# Nanobody design against a YybH family protein

The target was a YybH family protein from Alteromonadaceae, possibly a single domain of it.

Target sequence: MEATNMHHPVSQLLHAMHSAVNSNDIQALQTLYCDDAVLIDKPLVAPRTDLLNALEGFKAKYMPEHVVSQGDDIVVEAGDTALVISKLYVNEKHRAENTSTHVRKAIYVFRKNSDGLWQCAIDNFFGVDLVDFA

Starting nanobody, numbered sequentially along the chain: EVKLVESGGGLVQPGGSLRLSCAASGSVSSIIAMGWYRQTPGKQRDLVADIAFLGFTRYGDSVKGRFTISRDNTKNTVYLQMNSLKPEDTAVYYCYGESFLGTEYWGQGTQVTVSS

Backbone model:
């Protein structure tokens, strides 16, 4: 198992996930996540159904004019599991000069199904620094 | 699970300034947005300002340009700097927090009175 960059299938899937979030394409998101996928929300793990509704609601309320993208992906594959650590960029849709880019470190776990297709099984959308070690 | 405690309210003359603070305790990293709403008797709470995960801010139209919200993540505290205060800003100011899944947390409120 070796870390890879932008050419790994899961990095392409992560890009597709962000494109679907940016376009509010819930149908596409449903195909990109495992049926039993969960979202990491400190200190609670949210099931897949709540995840998609929460993403839509959060974006509509707090990020109506923003888009998300990734960069600097690190992929560690172990059998049918792939861990992805990436930068998550959040930018205004119509970025004016000198607008700041928000950068976070995000973690995802992908699982390869019996058909050999990868799907996101665990999504730490907000990044590791939202985990509280109380 | 999350406790919000406001401070900094009081009486001030028109044109003056106040700084409100809201400290969060408990499961604070579950909060993705914090801020203030204000309420006058008989009316609904109106957004004053909030600051979301990654620093996105929202301001009510009547306070834009006069109020500034900021967050100190090391203290789990948000601040509202209120400048150029007007009698219309008189209200009870409630600290507000929201989790990613939409759970809302509210403080008990602090009175701000702008009067000569």
């Amino acid at each position: 198992m070796e870390a890879t960059n932008m050419h790994h299938p899961v990095s392409q899937l992560l890009h597709a996930m962000h494109s679907a979030v940016n376009s509010n394409d819930i149908q596409a998101l449903q195909t990109l996540y495992c049926d039993d996928a969960v979202l990491i929300d400190k200190p609670l793990v949210a099931p897949r159904t709540d995840l998609l509704n929460a993403l839509e609601g959060f974006k509509a309320k707090y990020m109506p004019e923003h888009v998300v993208s990734q960069g600097d992906d690190i992929v560690v594959e172990a059998g049918d599991t792939a861990l992805v650590i990436s930068k998550l960029y959040v930018n205004e849709k119509h970025r004016a000069e000198n607008t700041s880019t928000h950068v976070r470190k995000a973690i995802y776990v992908f699982r390869k199904n019996s058909d050999g297709l990868w799907q996101c099984a665990i999504d730490n959308f907000f990044g590791v620094d939202l985990v509280d070690f109380a | 699970e999350v406790k919000l405690v406001e401070s900094g309210g009081g009486l001030v003359q028109p044109g003056g300034s106040l700084r409100l603070s809201c400290a969060a305790s408990g499961s604070v990293s579950s909060i993705i947005a914090m801020g203030w709403y204000r309420q006058t008797p008989g009316k609904q709470r109106d957004l004053v300002a909030d600051i979301a995960f990654l620093g996105f801010t929202r301001y009510g139209d009547s306070v834009k340009g006069r109020f500034t919200i900021s967050r100190d993540n090391t203290k789990n505290t948000v601040y509202l700097q209120m400048n150029s205060l007007k009698p219309e800003d008189t209200a009870v100011y409630y600290c507000y927090g929201e989790s990613f899944l939409g759970t809302e947390y509210w403080g008990q409120g602090t009175q701000v009175t702008v009067s000569s």

All structures were predicted, and every change in binding came from a computational assessment of those interfaces, not from measurement.

## CDR1, CDR2 and the aromatic residue of CDR3

The first mutant combined I32V, L54F and F56V. In the starting binder, I32 touched target F58. L54 lay against target V90, H102 and R104, with a backbone hydrogen bond to H102, and F56 covered target M63, H66, V90 and H102. The mutant outperformed the start in silico and became the incumbent. V32 kept its contact, F54 met target L88, V90 and R104 while retaining the backbone bond, and V56 touched only H66 and H102. Binder D50 and R58 also gained contacts with target Y62 and the K61 backbone, respectively. Moving the ring from 56 to 54 may have filled this partly hydrophobic patch better, but the edits were not separated.

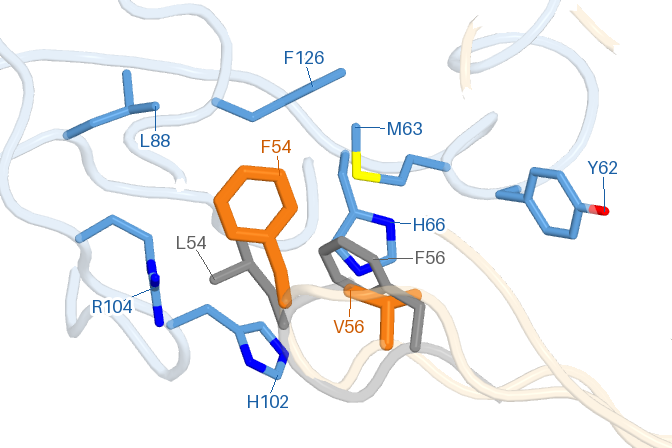
L54F and F56V near target H66, L88, H102 and R104, with old side chains in gray, new ones in orange and target residues in blue. In every panel, a dashed line is a polar contact in that particular model; only those that persist from model to model count as bonds in the text.

F100L altered a CDR3 residue that rested on target A54, L55, F58 and F126. The calculation found little difference, so the incumbent stayed. Leucine touched target L39, L55 and F58, and binder F54 picked up target F125. An aliphatic side chain apparently served this hydrophobic pocket about as well as a ring.

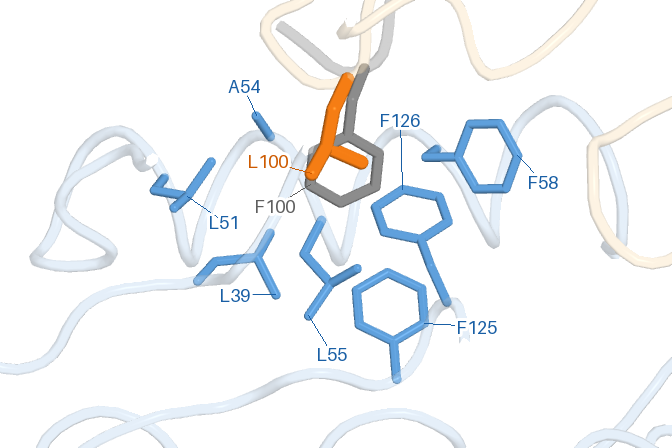
F100L among target L39, A54, L55, F58 and F126.

F53W and V56T came together. Binder F53 had been touching target R104 and V128, and V56 target H66 and H102. The pair was computed to be favorable and was carried forward. In a shifted pose, W53 spanned target V90, H102, V103, R104 and F126, while T56 hydrogen-bonded to target H66 and the Y62 backbone. Binder S27 and S29 gained hydrogen bonds to target K42 and R104, although F54 left R104 and R58 lost its bond to the K61 backbone. The broader indole and the added hydroxyl could both have contributed.

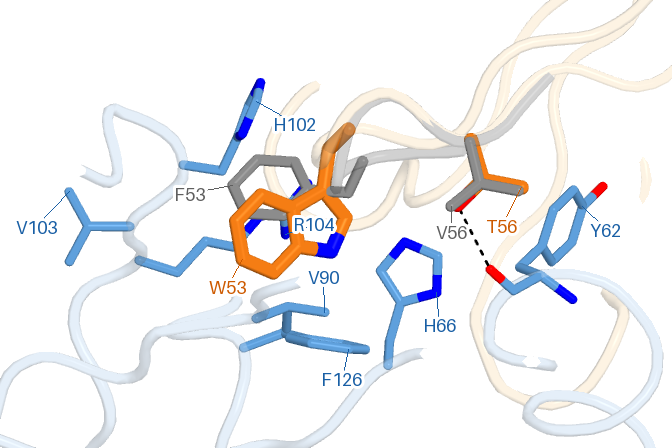
F53W and V56T near target Y62, H66, H102, R104 and F126, with the old binder laid onto the new pose.

## Around target K61 and Y62

D50I replaced a binder aspartate that sat against target Y62 and hydrogen-bonded to it. The predicted effect was strongly negative, and the edit was dropped. The complex could not be modelled with confidence. Isoleucine cannot accept a hydrogen bond from the tyrosine hydroxyl, which may explain the loss.

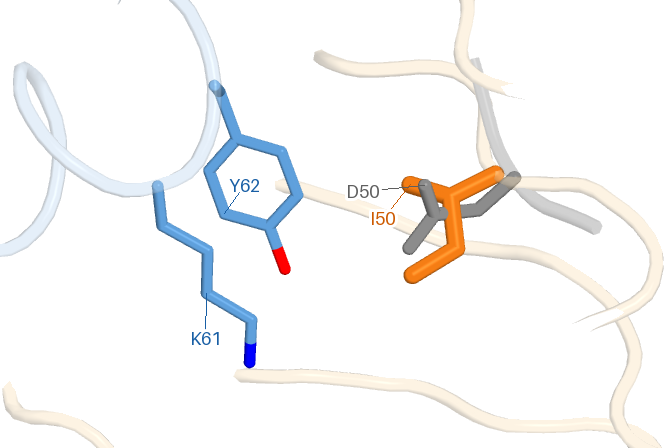
D50I beside target K61 and Y62.

W53F and F54L restored the starting residues at both positions. Besides the five target residues under W53, this affected the contacts of binder F54 with target F58, Y62, M63, H66, V90 and H102. The mutant was heavily disfavored by the calculation and was discarded. No reliable pose emerged. Shrinking two neighboring side chains probably removed too much buried surface from the shifted interface.

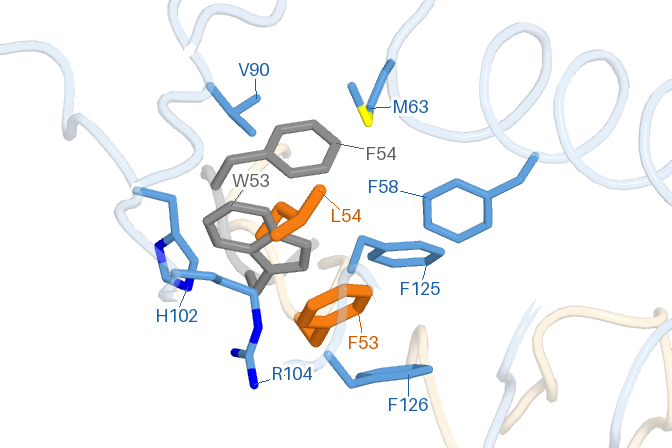
W53F and F54L near target F58, M63, V90, H102, R104 and F126.

R58L changed a binder arginine that lay along target K61 and Y62, its positive charge close to the lysine's. This mutant was expected to be a stronger binder and took over as the incumbent. L58 kept both contacts, and binder D50 formed a salt bridge with target K61. Leucine likely preserved the nonpolar packing while relieving the repulsion.

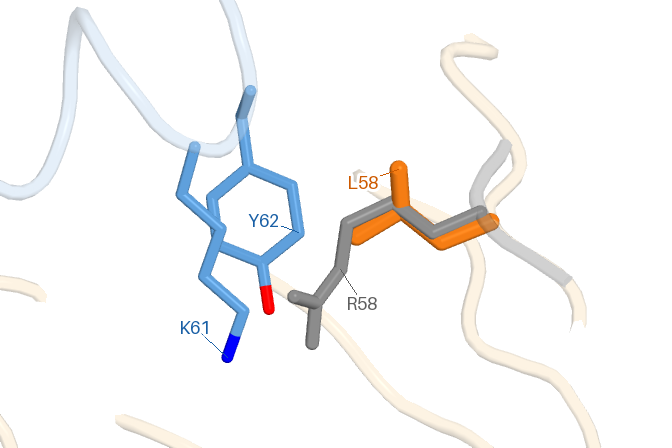
R58L beside target K61 and Y62.

## The CDR1 edge and the CDR3 pocket

G26H put a side chain where the binder only grazed target D132 and A134. The predicted effect was neutral, and the glycine was kept. H26 reached target D132 and binder S30 met target V128, but binder S27 lost its hydrogen bonds to target K42 and D132. The gains and losses may have cancelled.

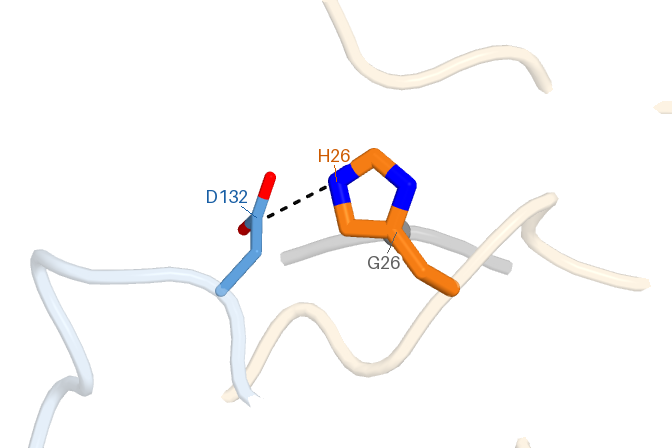
G26H next to target D132.

F100G removed a binder ring that by then sat among target L39, L51, A54, L55, F58, F125 and F126. It underperformed by a wide margin in silico and was not kept. Glycine made only glancing contacts, and binder W53 lost target F126. The pocket had tolerated leucine, so the likely problem was leaving it empty.

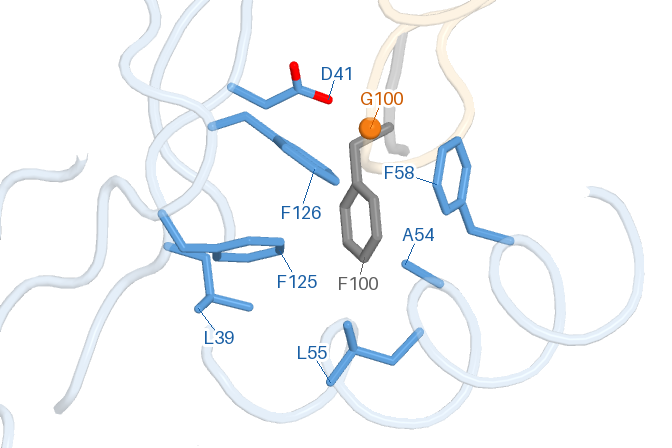
F100G among target L39, A54, L55, F58, F125 and F126.

## The surface from target K61 to R104

The next mutant paired A33N with F54L. Binder A33 touched target Y62, and F54 filled the patch between target F58 and H102. The combination was computed to be highly unfavorable, leaving the incumbent in place. With no dependable pose, the harm could not be assigned to either the larger, polar asparagine or the smaller leucine.

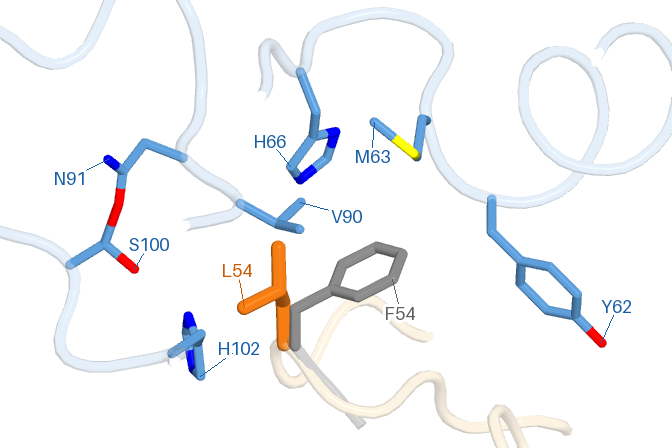
F54L near target Y62, M63, H66, V90 and H102, with the mutant laid onto the earlier design's pose.

D50G took away the binder carboxylate that bridged to target K61 and hydrogen-bonded to Y62. A much weaker binder was expected, and the aspartate stayed. Again the prediction gave no trustworthy complex. Since isoleucine and glycine both fared badly, the polar interactions probably mattered more than side-chain size.

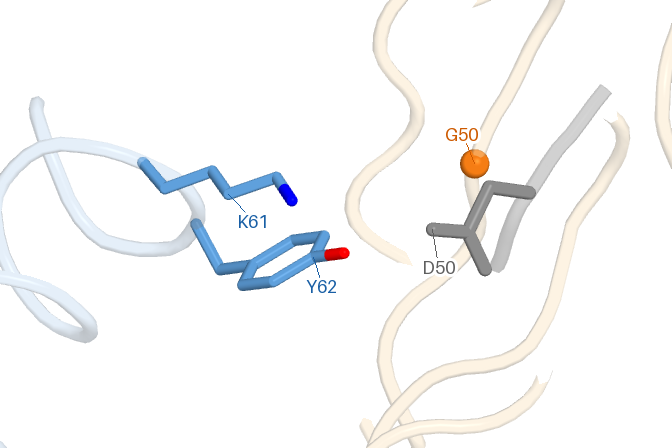
D50G beside target K61 and Y62.

W53F was then made alone, at the binder residue spanning target V90, H102, V103, R104 and F126. The calculation disfavored it, so tryptophan was retained. F53 reached only R104 and F126. Binder I31 also lost its backbone hydrogen bond to target R104, and binder D50 its salt bridge. The smaller ring seemingly covered too little of this surface, which suggested that tryptophan had contributed to the earlier gain.

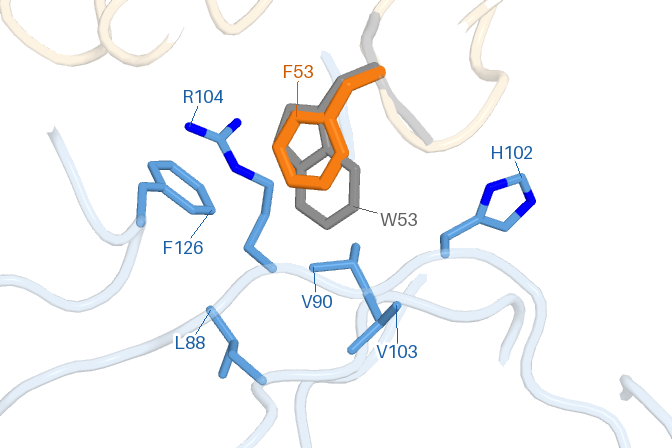
W53F near target V90, H102, V103, R104 and F126.

## CDR1 and CDR3 together

G26D accompanied F100W. Binder G26 was only just within reach of target D132 and A134, whereas F100 was nested in the hydrophobic pocket. The predicted effect was large and negative, and neither edit was adopted. D26 brought a negative charge near target D132, and binder S27 lost its bonds to K42 and D132. W100 still touched target A54, F58, F125 and F126, but not L39, L51 or L55. Repulsion, an oversized ring or both could have been responsible.

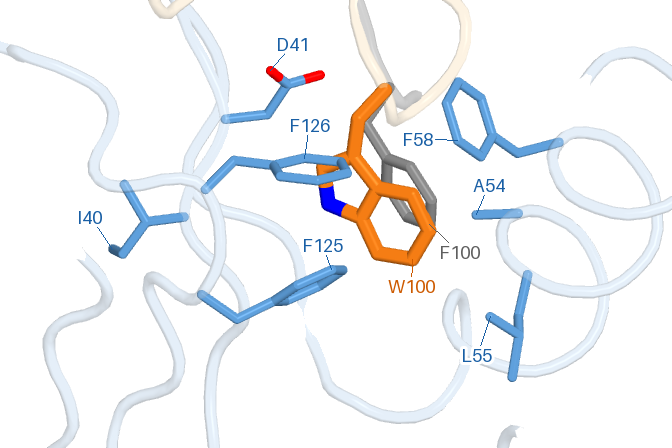
F100W among target A54, L55, F58, F125 and F126.

S30V and L101P formed another pair. Binder S30 brushed target D41, K42 and V128. L101 lay against target L39, D41 and D50 and made a backbone hydrogen bond to D41. The mutant fell far below the incumbent in silico and was set aside. Its placement on the target was uncertain. Proline lacks an amide hydrogen and restricts the backbone, so it may have broken the D41 bond, although an effect of valine could not be excluded.

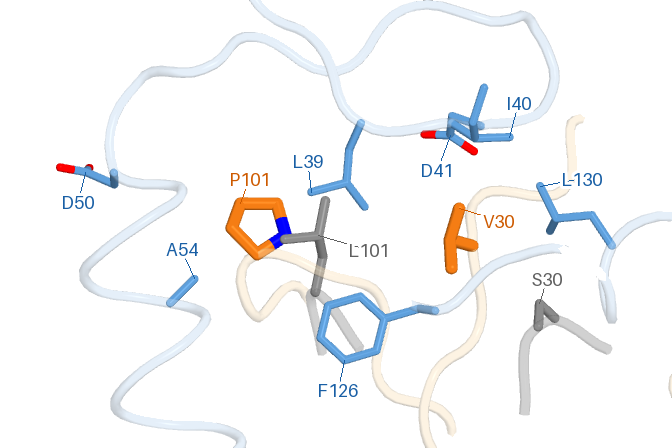
S30V and L101P near target L39, D41, D50 and F126.

## The CDR2 side chains

F54L on its own replaced the binder ring contacting target F58, Y62, M63, H66, V90 and H102. It was computed to be very unfavorable, and phenylalanine remained. No convincing pose was found, so this edit alone could account for both double mutants that contained it. Leucine had been accommodated in the starting design, which suggested that the dependence on the ring arose with the later pose and neighbors.

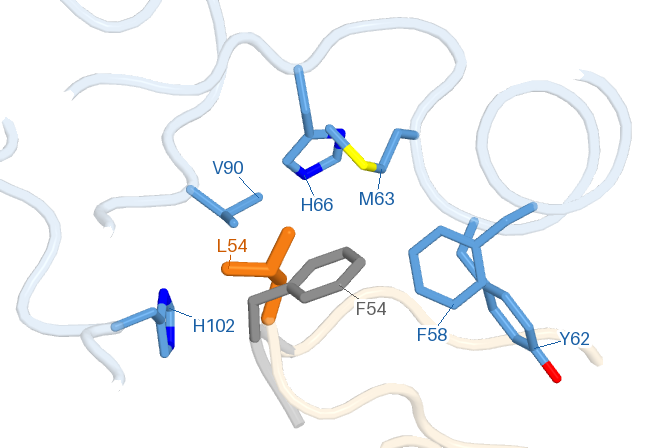
F54L among target F58, Y62, M63, H66, V90 and H102, with the mutant laid onto the earlier design's pose.

W53V was combined with L58E. Binder W53 stretched from target V90 to F126, and L58 rested on target K61 and Y62. The calculation strongly disfavored the mutant, which was not carried forward. V53 kept only target F126, and E58 made no stable contact despite having a charge complementary to K61. Binder D50 lost its bonds to K61 and Y62, and I31 its bond to R104. Valine was probably too small, and glutamate may have been a poor neighbor for the binder's own D50.

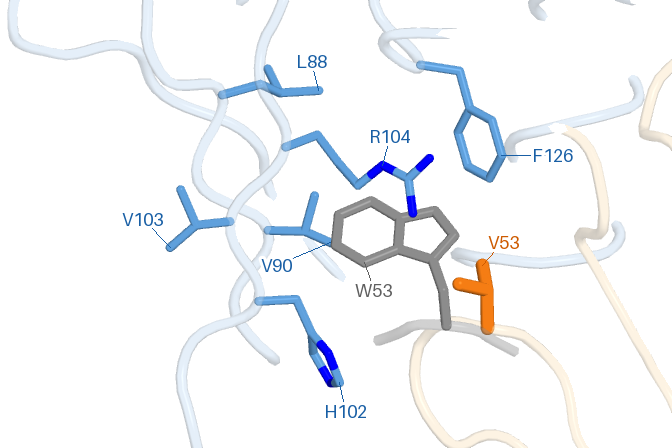
W53V near target V90, H102, V103, R104 and F126.

W53F and T56F returned two binder positions to phenylalanine. W53 had its five target contacts, and T56 was hydrogen-bonded to target H66 and the Y62 backbone. This mutant was expected to bind far more weakly, and the incumbent stood. The pose moved, with F53 against target F58, R104 and F126, and F56 against M63, H66, V90 and H102. The threonine's bonds vanished, as did those of binder S27. The drop exceeded that of W53F alone, suggesting an added cost from a ring at 56, perhaps through competition with F54 for the same patch.

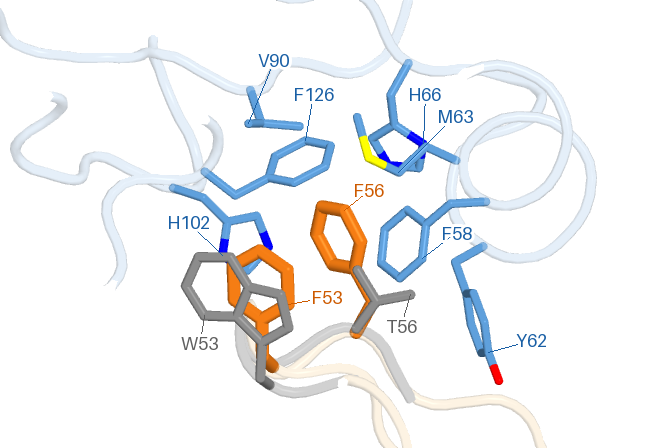
W53F and T56F near target Y62, M63, H66, H102 and F126, with the old binder laid onto the new pose.

## What the target wants from a binder

The best design overall carried I32V, F53W, L54F, F56T and R58L. It was predicted to be a much stronger binder than the start, with moderate confidence in its interface.

Final sequence: EVKLVESGGGLVQPGGSLRLSCAASGSVSSIVAMGWYRQTPGKQRDLVADIAWFGTTLYGDSVKGRFTISRDNTKNTVYLQMNSLKPEDTAVYYCYGESFLGTEYWGQGTQVTVSS

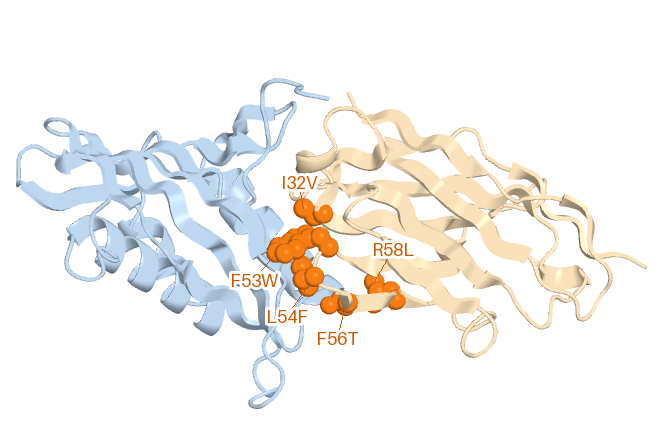
The final complex, with the target in pale blue, the binder in pale orange and side chains that differ from the start as orange spheres.

The predictions favored two adjacent aromatics in the binder's CDR2: tryptophan at 53, across target V90, H102 to R104 and F126, and phenylalanine at 54, between target F58 and H102. Around target K61 and Y62, they favored aspartate at binder 50 and a neutral, hydrophobic residue at 58. A small hydrogen-bonding side chain suited 56, although it was never tested alone. Binder 100 needed hydrophobic bulk, either phenylalanine or leucine, in the pocket lined by target L39, L55 and F58. Binder E98 also bonded to target K61 and Y62 but was never varied.

The calculations argued against shrinking binder 53 or 54, removing the carboxylate at 50, emptying the pocket at 100, or placing a positive charge at 58 beside target K61. N33, D26, W100, V30, P101, E58 and a restored F56 each appeared in a poorly performing binder with a second edit, so the case against any one of them was less certain.